Side-chain choices for a minibinder against a GIN domain

A phenylalanine sits on a strand at one end of this binding site, beside valines in nearby loops, while the other end is largely polar and charged. The target is a putative auto-transporter adhesin head GIN domain-containing protein from Flavobacteriaceae. All structures and binding effects described here are computed predictions, and none is measured.

Target sequence: MKNIIVVSILFLTSLAFGQDNITKELGEFHEVKAYDGLSVKIVKGDKTKAVISGKSPSDVVFVNKGGKLKVRMNINEVFNGYTTFVVLYTNDIIDVLDANENAMISVKETIEQVDLELRAQEGAKIEADLKVDRLDSKAITAGVITITGTSKNQEVSVNTGGRFEGGDLVSEQTEVDVKAGGVADVNATEFVDAKVKVGGTINVYGSPRVLQKQTFVGGTINEL

Starting binder, 64 residues: MIELLKQALELYLQKRFQEMLDRIEDYARQNPLTQLDERIIMIIYAIAFIMKDKQDYRKEHGDR

Modelled complex:
């Protein structure tokens, strides 16, 4: 009986830590920059606000300058970012997602708009489903971008061990480069220009009508 | 190769990372490369690219 009570108390304490939420109203923004291992989820909502949960919700800092919203941890609490979660509610068009330093950005709804820029670097990750006209994606320094859906035109840049997982993103035209290592998976129906400069792999899906390949030092371009 | 490494190190210490990338590419176009040469080039090129990306990010976004 005493051991059951102790286990119950520990279990309840765990649940309480995961339920301490902070809500913060935010000004309008069109760009999201995430840092410090934070998990940031973007959800459509009428009020522009953040709901912060997890281990250190009070230590999340929001800085909005010129519509560029930075989401980071206080300097003394950066390691708690990995167990801290942010939900951003907005109806604004967000045209830049920029994940840094092991942060993750995901978007609940399909992004349907003309232009979108994605940047993931230093181990960060971006996940989204898209229906856009023009996509610009950069996966840098072990950054990972995983996307599905469609884009008429895309530009993909991968370097230094980054990864672009776009095999289920169907484009009409793709320009893709990999520099200094990494992997890019791209899918196009009409045109691909694929370049590997100094190490890395490009995997081309969709059997594009035109495929231009260039390799320089240690690169591989596969047609799958 | 030794001369490339000296030039690349000098550019690195001066924080001239784009010029470091350009010099490595020029060397690779102008010289036959052994497998060892390719591995060395891939390493120093990756280092230069990491530093160039950090430099560009700071110019565009300032401190975090």
């Amino acid at each position: 009986m005493k051991n059951i009570i102790v286990v119950s108390i520990l279990f309840l304490t765990s649940l309480a830590f995961g339920q301490d939420n902070i809500t913060k109203e935010l000004g309008e923004f069109h760009e999201v920059k995430a840092y410090d291992g934070l998990s940031v989820k973007i959800v459509k909502g009428d009020k522009t606000k953040a709901v912060i949960s997890g281990k250190s919700p009070s230590d999340v800092v929001f800085v909005n300058k010129g519509g560029k919203l930075k989401v980071r941890m206080n300097i003394n609490e950066v390691f708690n970012g990995y167990t801290t979660f942010v939900v951003l509610y907005t109806n604004d068009i967000i045209d830049v997602l920029d994940a840094n330093e092991n942060a993750m950005i995901s978007v609940k709804e399909t992004i349907e708009q003309v232009d979108l820029e994605l940047r993931a670097q230093e181990g960060a990750k971006i996940e989204a489903d898209l229906k856009v006209d023009r996509l610009d994606s950069k996966a840098i320094t072990a950054g990972v971008i995983t996307i599905t859906g469609t884009s008429k035109n895309q530009e993909v840049s991968v370097n230094t061990g980054g990864r672009f997982e776009g095999g289920d993103l169907v484009s009409e035209q793709t320009e893709v480069d990999v520099k200094a290592g990494g992997v890019a998976d791209v899918n196009a129906t009409e045109f691909v220009d694929a370049k590997v400069k100094v190490g890395g792999t490009i995997n081309v899906y969709g059997s594009p009508r035109v495929l231009q390949k260039q390799t320089f030092v240690g690169g591989t371009i596969n047609e799958l | 190769m030794i001369e490339l490494l000296k030039q690349a190190l000098e550019l690195y210490l001066q924080k001239r990372f784009q010029e470091m990338l350009d010099r490595i590419e020029d060397y690779a176009r102008q010289n036959p490369l052994t497998q060892l040469d390719e591995r060395i080039i891939m390493i120093i090129y990756a280092i230069a690219f990491i530093m160039k990306d950090k430099q560009d990010y700071r110019k565009e976004h300032g401190d975090r």

Mutations are always in the binder. Each mutant is made from and compared with the parent, the best design so far, and only a predicted improvement is carried forward.

1. Problem: What does E25K do in helix 2? Solution: It is predicted to impair binding. E25 forms a salt bridge with target K197 and rests against target F216. Lysine still reaches F216 but puts a positive charge beside K197, probably turning attraction into repulsion.

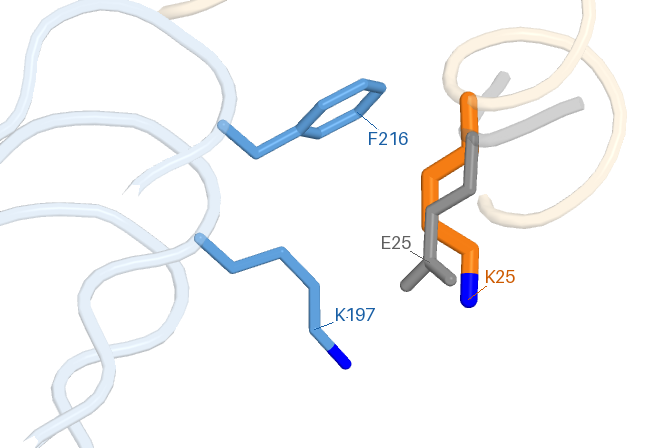
E25K near target K197 and F216, with the old side chain gray, the new one orange and target residues blue. Only one of the repeated predictions is pictured each time, with dashes for its possible hydrogen bonds; some don't hold up in repeat predictions, and the text doesn't count them.

2. Problem: How does A28M/D53N, spanning helices 2 and 3, fare? Solution: This mutant is more likely to bind, by the model, and becomes the parent. M28 adds target V198 to alanine's contact with F216. D53 touches target I140 and hydrogen bonds to N159, whereas N53 bonds to target T141, N159 and T160. An amide both donates and accepts hydrogen bonds, which may suit this polar patch, but the pair does not separate the two mutations.

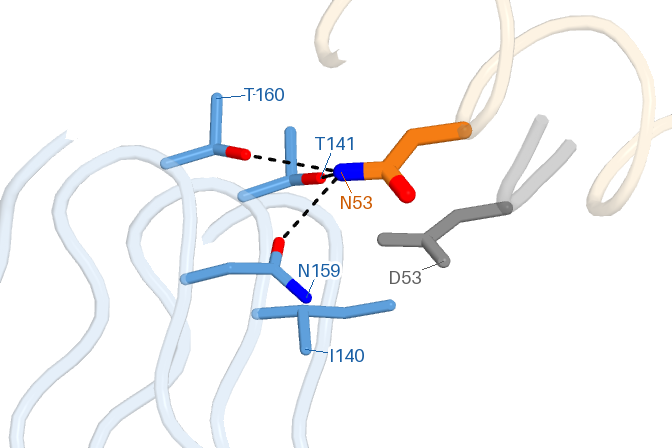
D53N among target I140, T141, N159 and T160.

3. Problem: What follows from E60T in helix 3? Solution: Predicted binding is about the same. E60 forms salt bridges with target K33 and R119 but also lies near the target's acidic D98. Threonine makes no lasting contact, so lost attraction and relieved repulsion may offset each other.

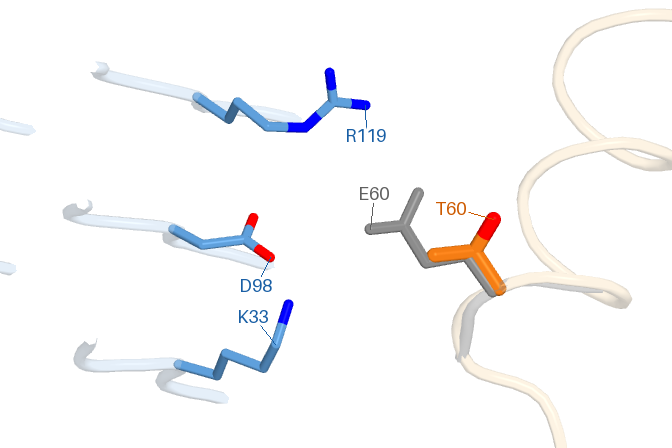
E60T with target K33, D98 and R119.

4. Problem: How does R64K affect the binder's terminal loop? Solution: The model finds binding about equally likely. Lysine preserves arginine's salt bridges with target D36 and E101 and its contact with Y35, while a backbone hydrogen bond to target R72 gives way to simple contact. Either positive side chain appears to suit this acidic spot.

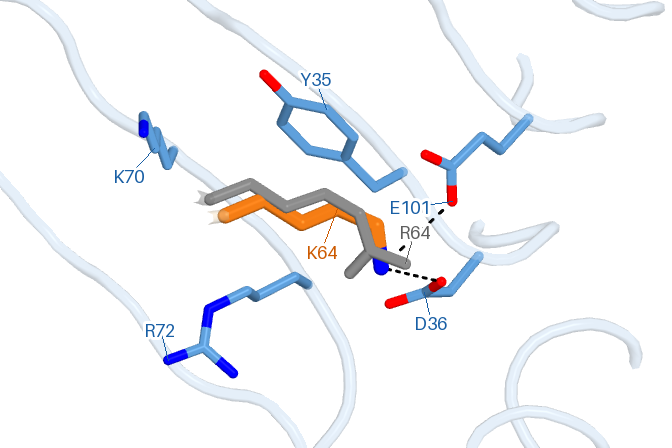
R64K with target Y35, D36, K70, R72 and E101.

5. Problem: What is the effect of I41M in helix 3? Solution: It leaves predicted binding essentially unchanged. Isoleucine touches target V198, while methionine finds no stable partner on the target. That particular contact seems dispensable, at least with another hydrophobic residue in place.

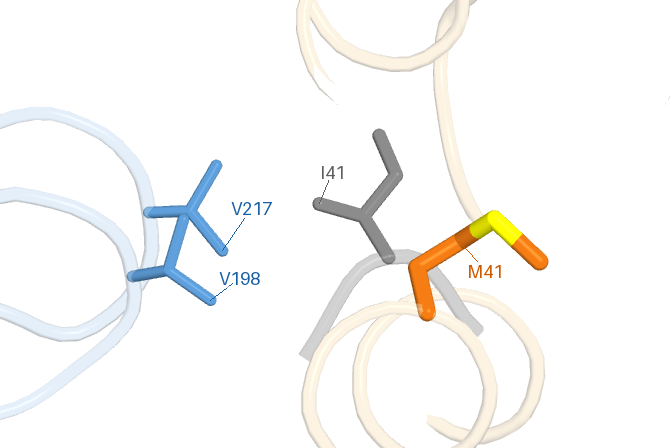
I41M near target V198 and V217.

6. Problem: What happens with E38V, early in helix 3? Solution: The mutant is far less likely to bind, by the model. Both side chains lie against target V217, so the local contacts do not explain the drop. Nearby, binder I41 and M42 lose touch with target V198 and V217, respectively. Valine's poor fit to helices might contribute.

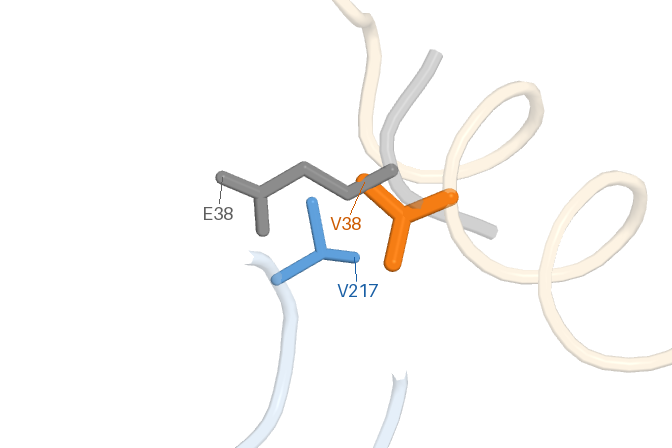
E38V beside target V217.

7. Problem: How does the helix 3 pair F49L/Y57I compare with the parent? Solution: It is predicted to impair binding. L49 keeps target N159 and K179 and trades A180 for T160. I57 still meets target Q121 and E122 but loses tyrosine's contacts with N100 and E101, including the hydrogen bond to E101. Losing the ring and hydroxyl is a plausible cause, though neither mutation is isolated.

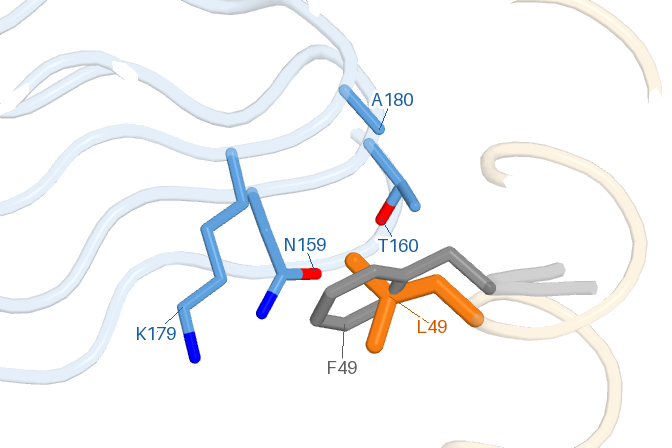
F49L with target N159, T160, K179 and A180.

8. Problem: What does Y45A do in helix 3? Solution: By the model, binding becomes less likely. Tyrosine spans target A180 and V198, while alanine reaches only V198, and binder M28 also slips off that valine. The large ring probably covers this nonpolar surface as a methyl group cannot.

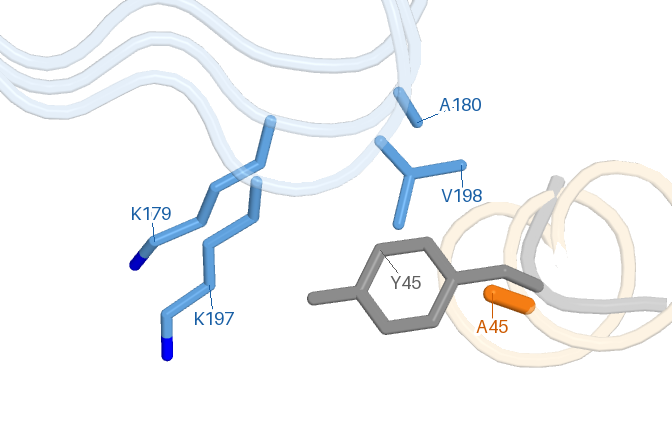
Y45A with target K179, A180, K197 and V198.

9. Problem: How does E25K behave in the parent carrying A28M/D53N? Solution: Here it is predicted to impair binding severely. The parent's E25 makes a salt bridge with target K197, but the mutant cannot be placed reliably on the target, so its contacts are unknown. Charge repulsion is again a reasonable inference.

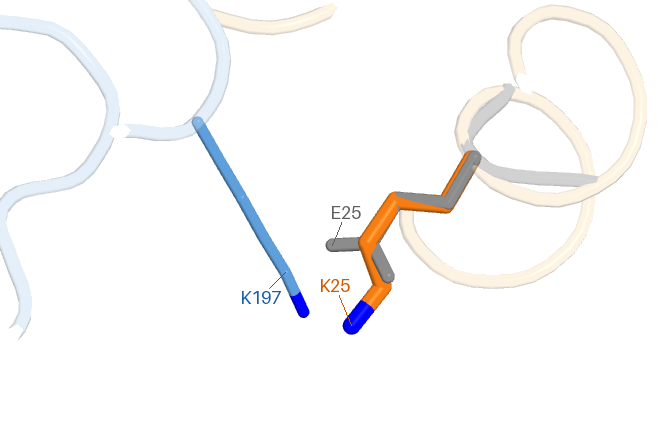
E25K near target K197, with the mutant overlaid on the parent's pose.

10. Problem: What comes of L33V/I41Q, in a loop and the following helix? Solution: Binding is much less likely, by the model. In the parent, L33 grazes target V217 and I41 meets V198; the mutant's position is too uncertain to assign contacts. Glutamine may be too polar where isoleucine and methionine both serve, but L33V could share the responsibility.

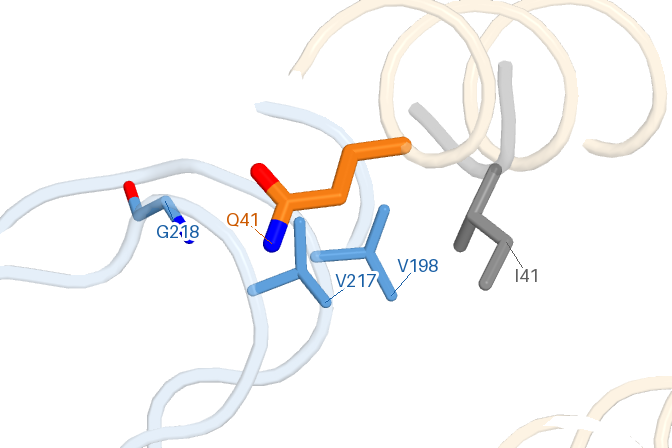
I41Q near target V198, V217 and G218, with the mutant overlaid on the parent's pose.

11. Problem: How does H61F, late in helix 3, fare? Solution: It is predicted to impair binding greatly. Histidine lies against target Y35 and hydrogen bonds to Y35 and Q121, whereas phenylalanine only brushes target E101. This polar site seems to need the ring nitrogens, which phenylalanine lacks.

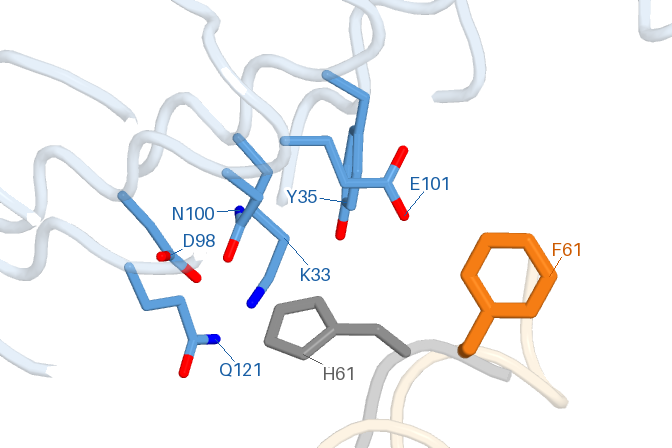
H61F with target K33, Y35, D98, N100, E101 and Q121.

12. Problem: What does Y57I/E60V do in helix 3? Solution: The model makes this mutant far less likely to bind. I57 retains only target E122, giving up N100, Q121 and the hydrogen bond to E101. V60 loses the salt bridges with target K33 and R119. Since E60T sheds those bridges at little cost, suspicion falls on Y57I, although valine may carry its own penalty.

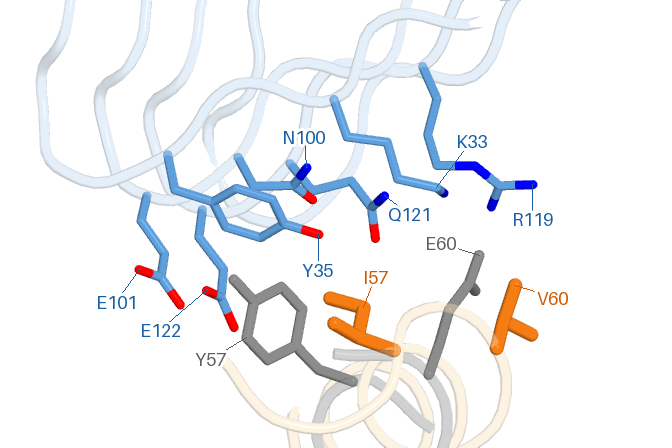
Y57I/E60V with target K33, Y35, N100, E101, R119, Q121 and E122.

13. Problem: What is the result of F49K in the middle of helix 3? Solution: Predicted binding hardly moves. Lysine keeps phenylalanine's contacts with target N159 and A180, despite bringing a like charge near target K179. Its long hydrocarbon stem may stand in for the ring.

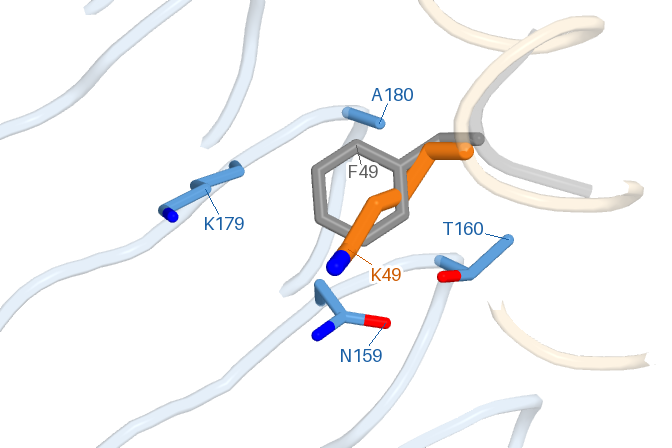
F49K with target N159, T160, K179 and A180.

14. Problem: How does L33F/H61F, in the loop and helix 3, compare? Solution: The pair is predicted to impair binding sharply. Binder position 33 only skims target V217 with either side chain. F61 leans on target K33 but lacks histidine's hydrogen bonds to Y35 and Q121. H61F alone is already very costly, so it could account for this result.

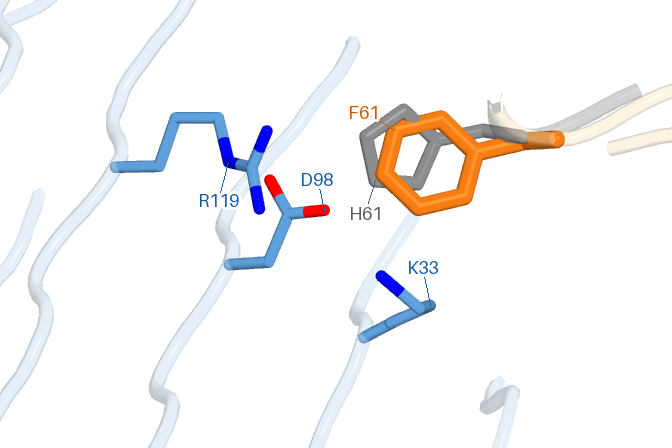
H61F near target K33, D98 and R119, with the parent overlaid on the mutant's pose.

15. Problem: What happens when E60D shortens a helix 3 side chain? Solution: The mutant is about as likely to bind as the parent, by the model. Aspartate keeps the charge but loses the salt bridges with target K33 and R119. As with threonine, this suggests that E60 contributes little overall.

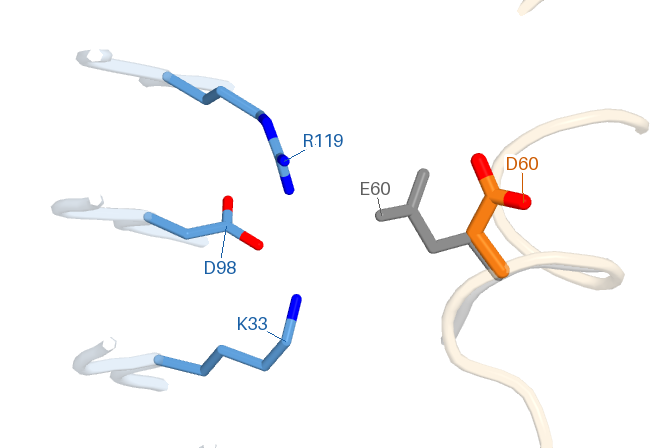
E60D with target K33, D98 and R119.

16. Problem: What does I50L do in helix 3? Solution: It is predicted to improve binding and is carried forward. Isoleucine scarcely reaches target T160, whereas leucine settles against it, and binder K54 gains a salt bridge with target E122. Moving the branch farther from the backbone probably gives a closer fit, and leucine also suits helices better.

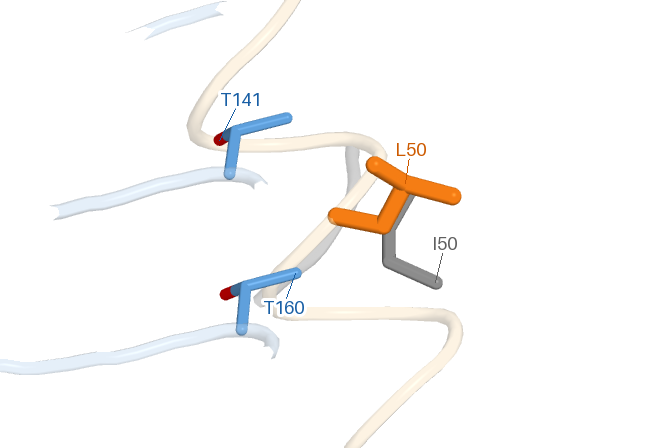
I50L beside target T141 and T160.

17. Problem: How does M28I/F49M, across helices 2 and 3, fare? Solution: No clear change in binding is predicted. I28 keeps target F216 and V217 but loses V198, while M49 meets the same target residues as phenylalanine: N159, K179 and A180. Both hydrophobic replacements seem tolerated, although opposing effects could cancel.

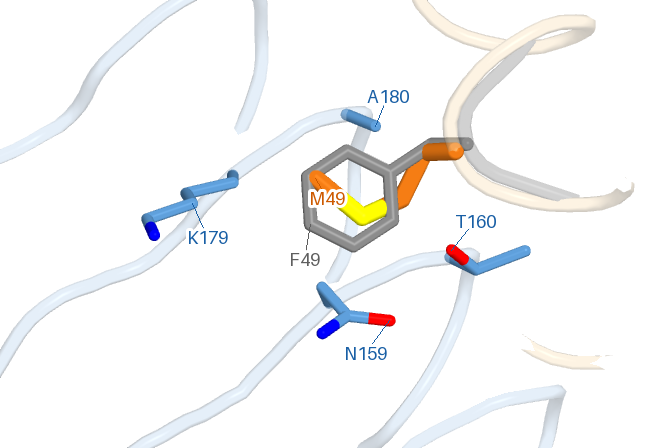
F49M with target N159, T160, K179 and A180.

18. Problem: What follows from M28A in helix 2? Solution: This mutant is more likely to bind, by the model, and becomes the parent. Methionine touches target V198, F216 and V217, while alanine touches only F216, so broader contact does not explain the result. Binder E25 regains its contact with F216, suggesting that a small neighbour lets the helix sit better. The result also points to D53N as the likely source of the gain in mutant 2.

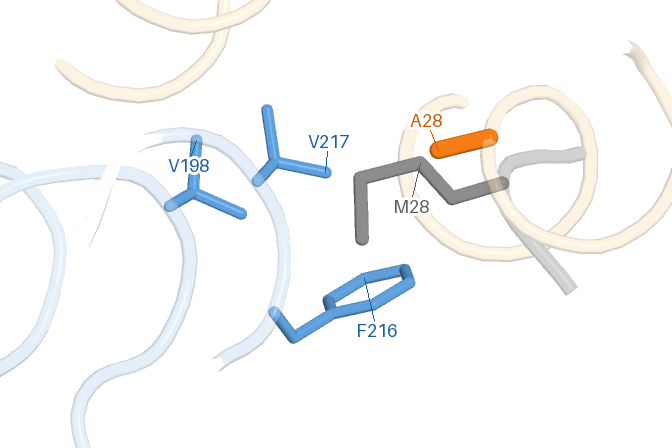
M28A near target V198, F216 and V217.

The best design in the series is mutant 18, which differs from the start by I50L/D53N. By the model it is far more likely to bind than the start, and its interface is predicted with confidence.

Final sequence: MIELLKQALELYLQKRFQEMLDRIEDYARQNPLTQLDERIIMIIYAIAFLMKNKQDYRKEHGDR

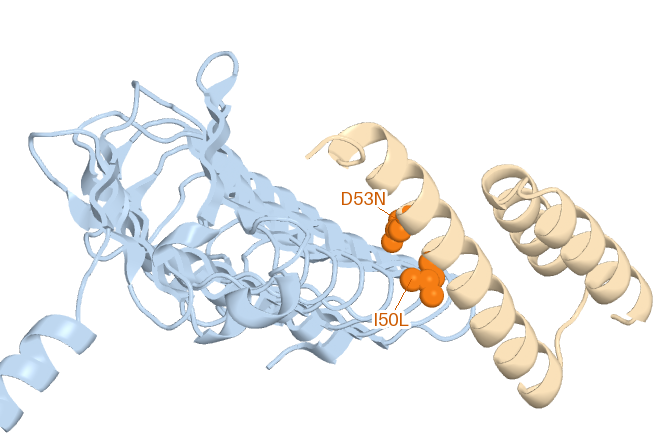
The whole final complex, with the target pale blue, the binder pale orange and the I50L and D53N side chains as orange spheres.

The predictions favor a long helix that matches each part of the site in turn, supported by a second helix at the hydrophobic end. There, they favor an acidic binder E25 opposite target K197, a small A28 against target F216, and a large Y45 over target A180 and V198. Binder M42 also covers V198, though it is untested, and binder E38 is preferred to valine for unclear reasons.

In the middle, the predictions favor binder L50 against target T160 and, probably, the amide of N53 bonded to target T141, N159 and T160. At the polar end, they favor rings that can hydrogen bond: binder H61 at target Y35 and, on the evidence of paired mutations, Y57 at target E101. Either arginine or lysine at binder position 64 serves target D36 and E101.

Binder positions 49 and 60 allow some variety. The changes to avoid, by the model, are lysine at 25, valine at 38, alanine at 45, phenylalanine at 61, the pair L33V/I41Q and the pairs containing Y57I.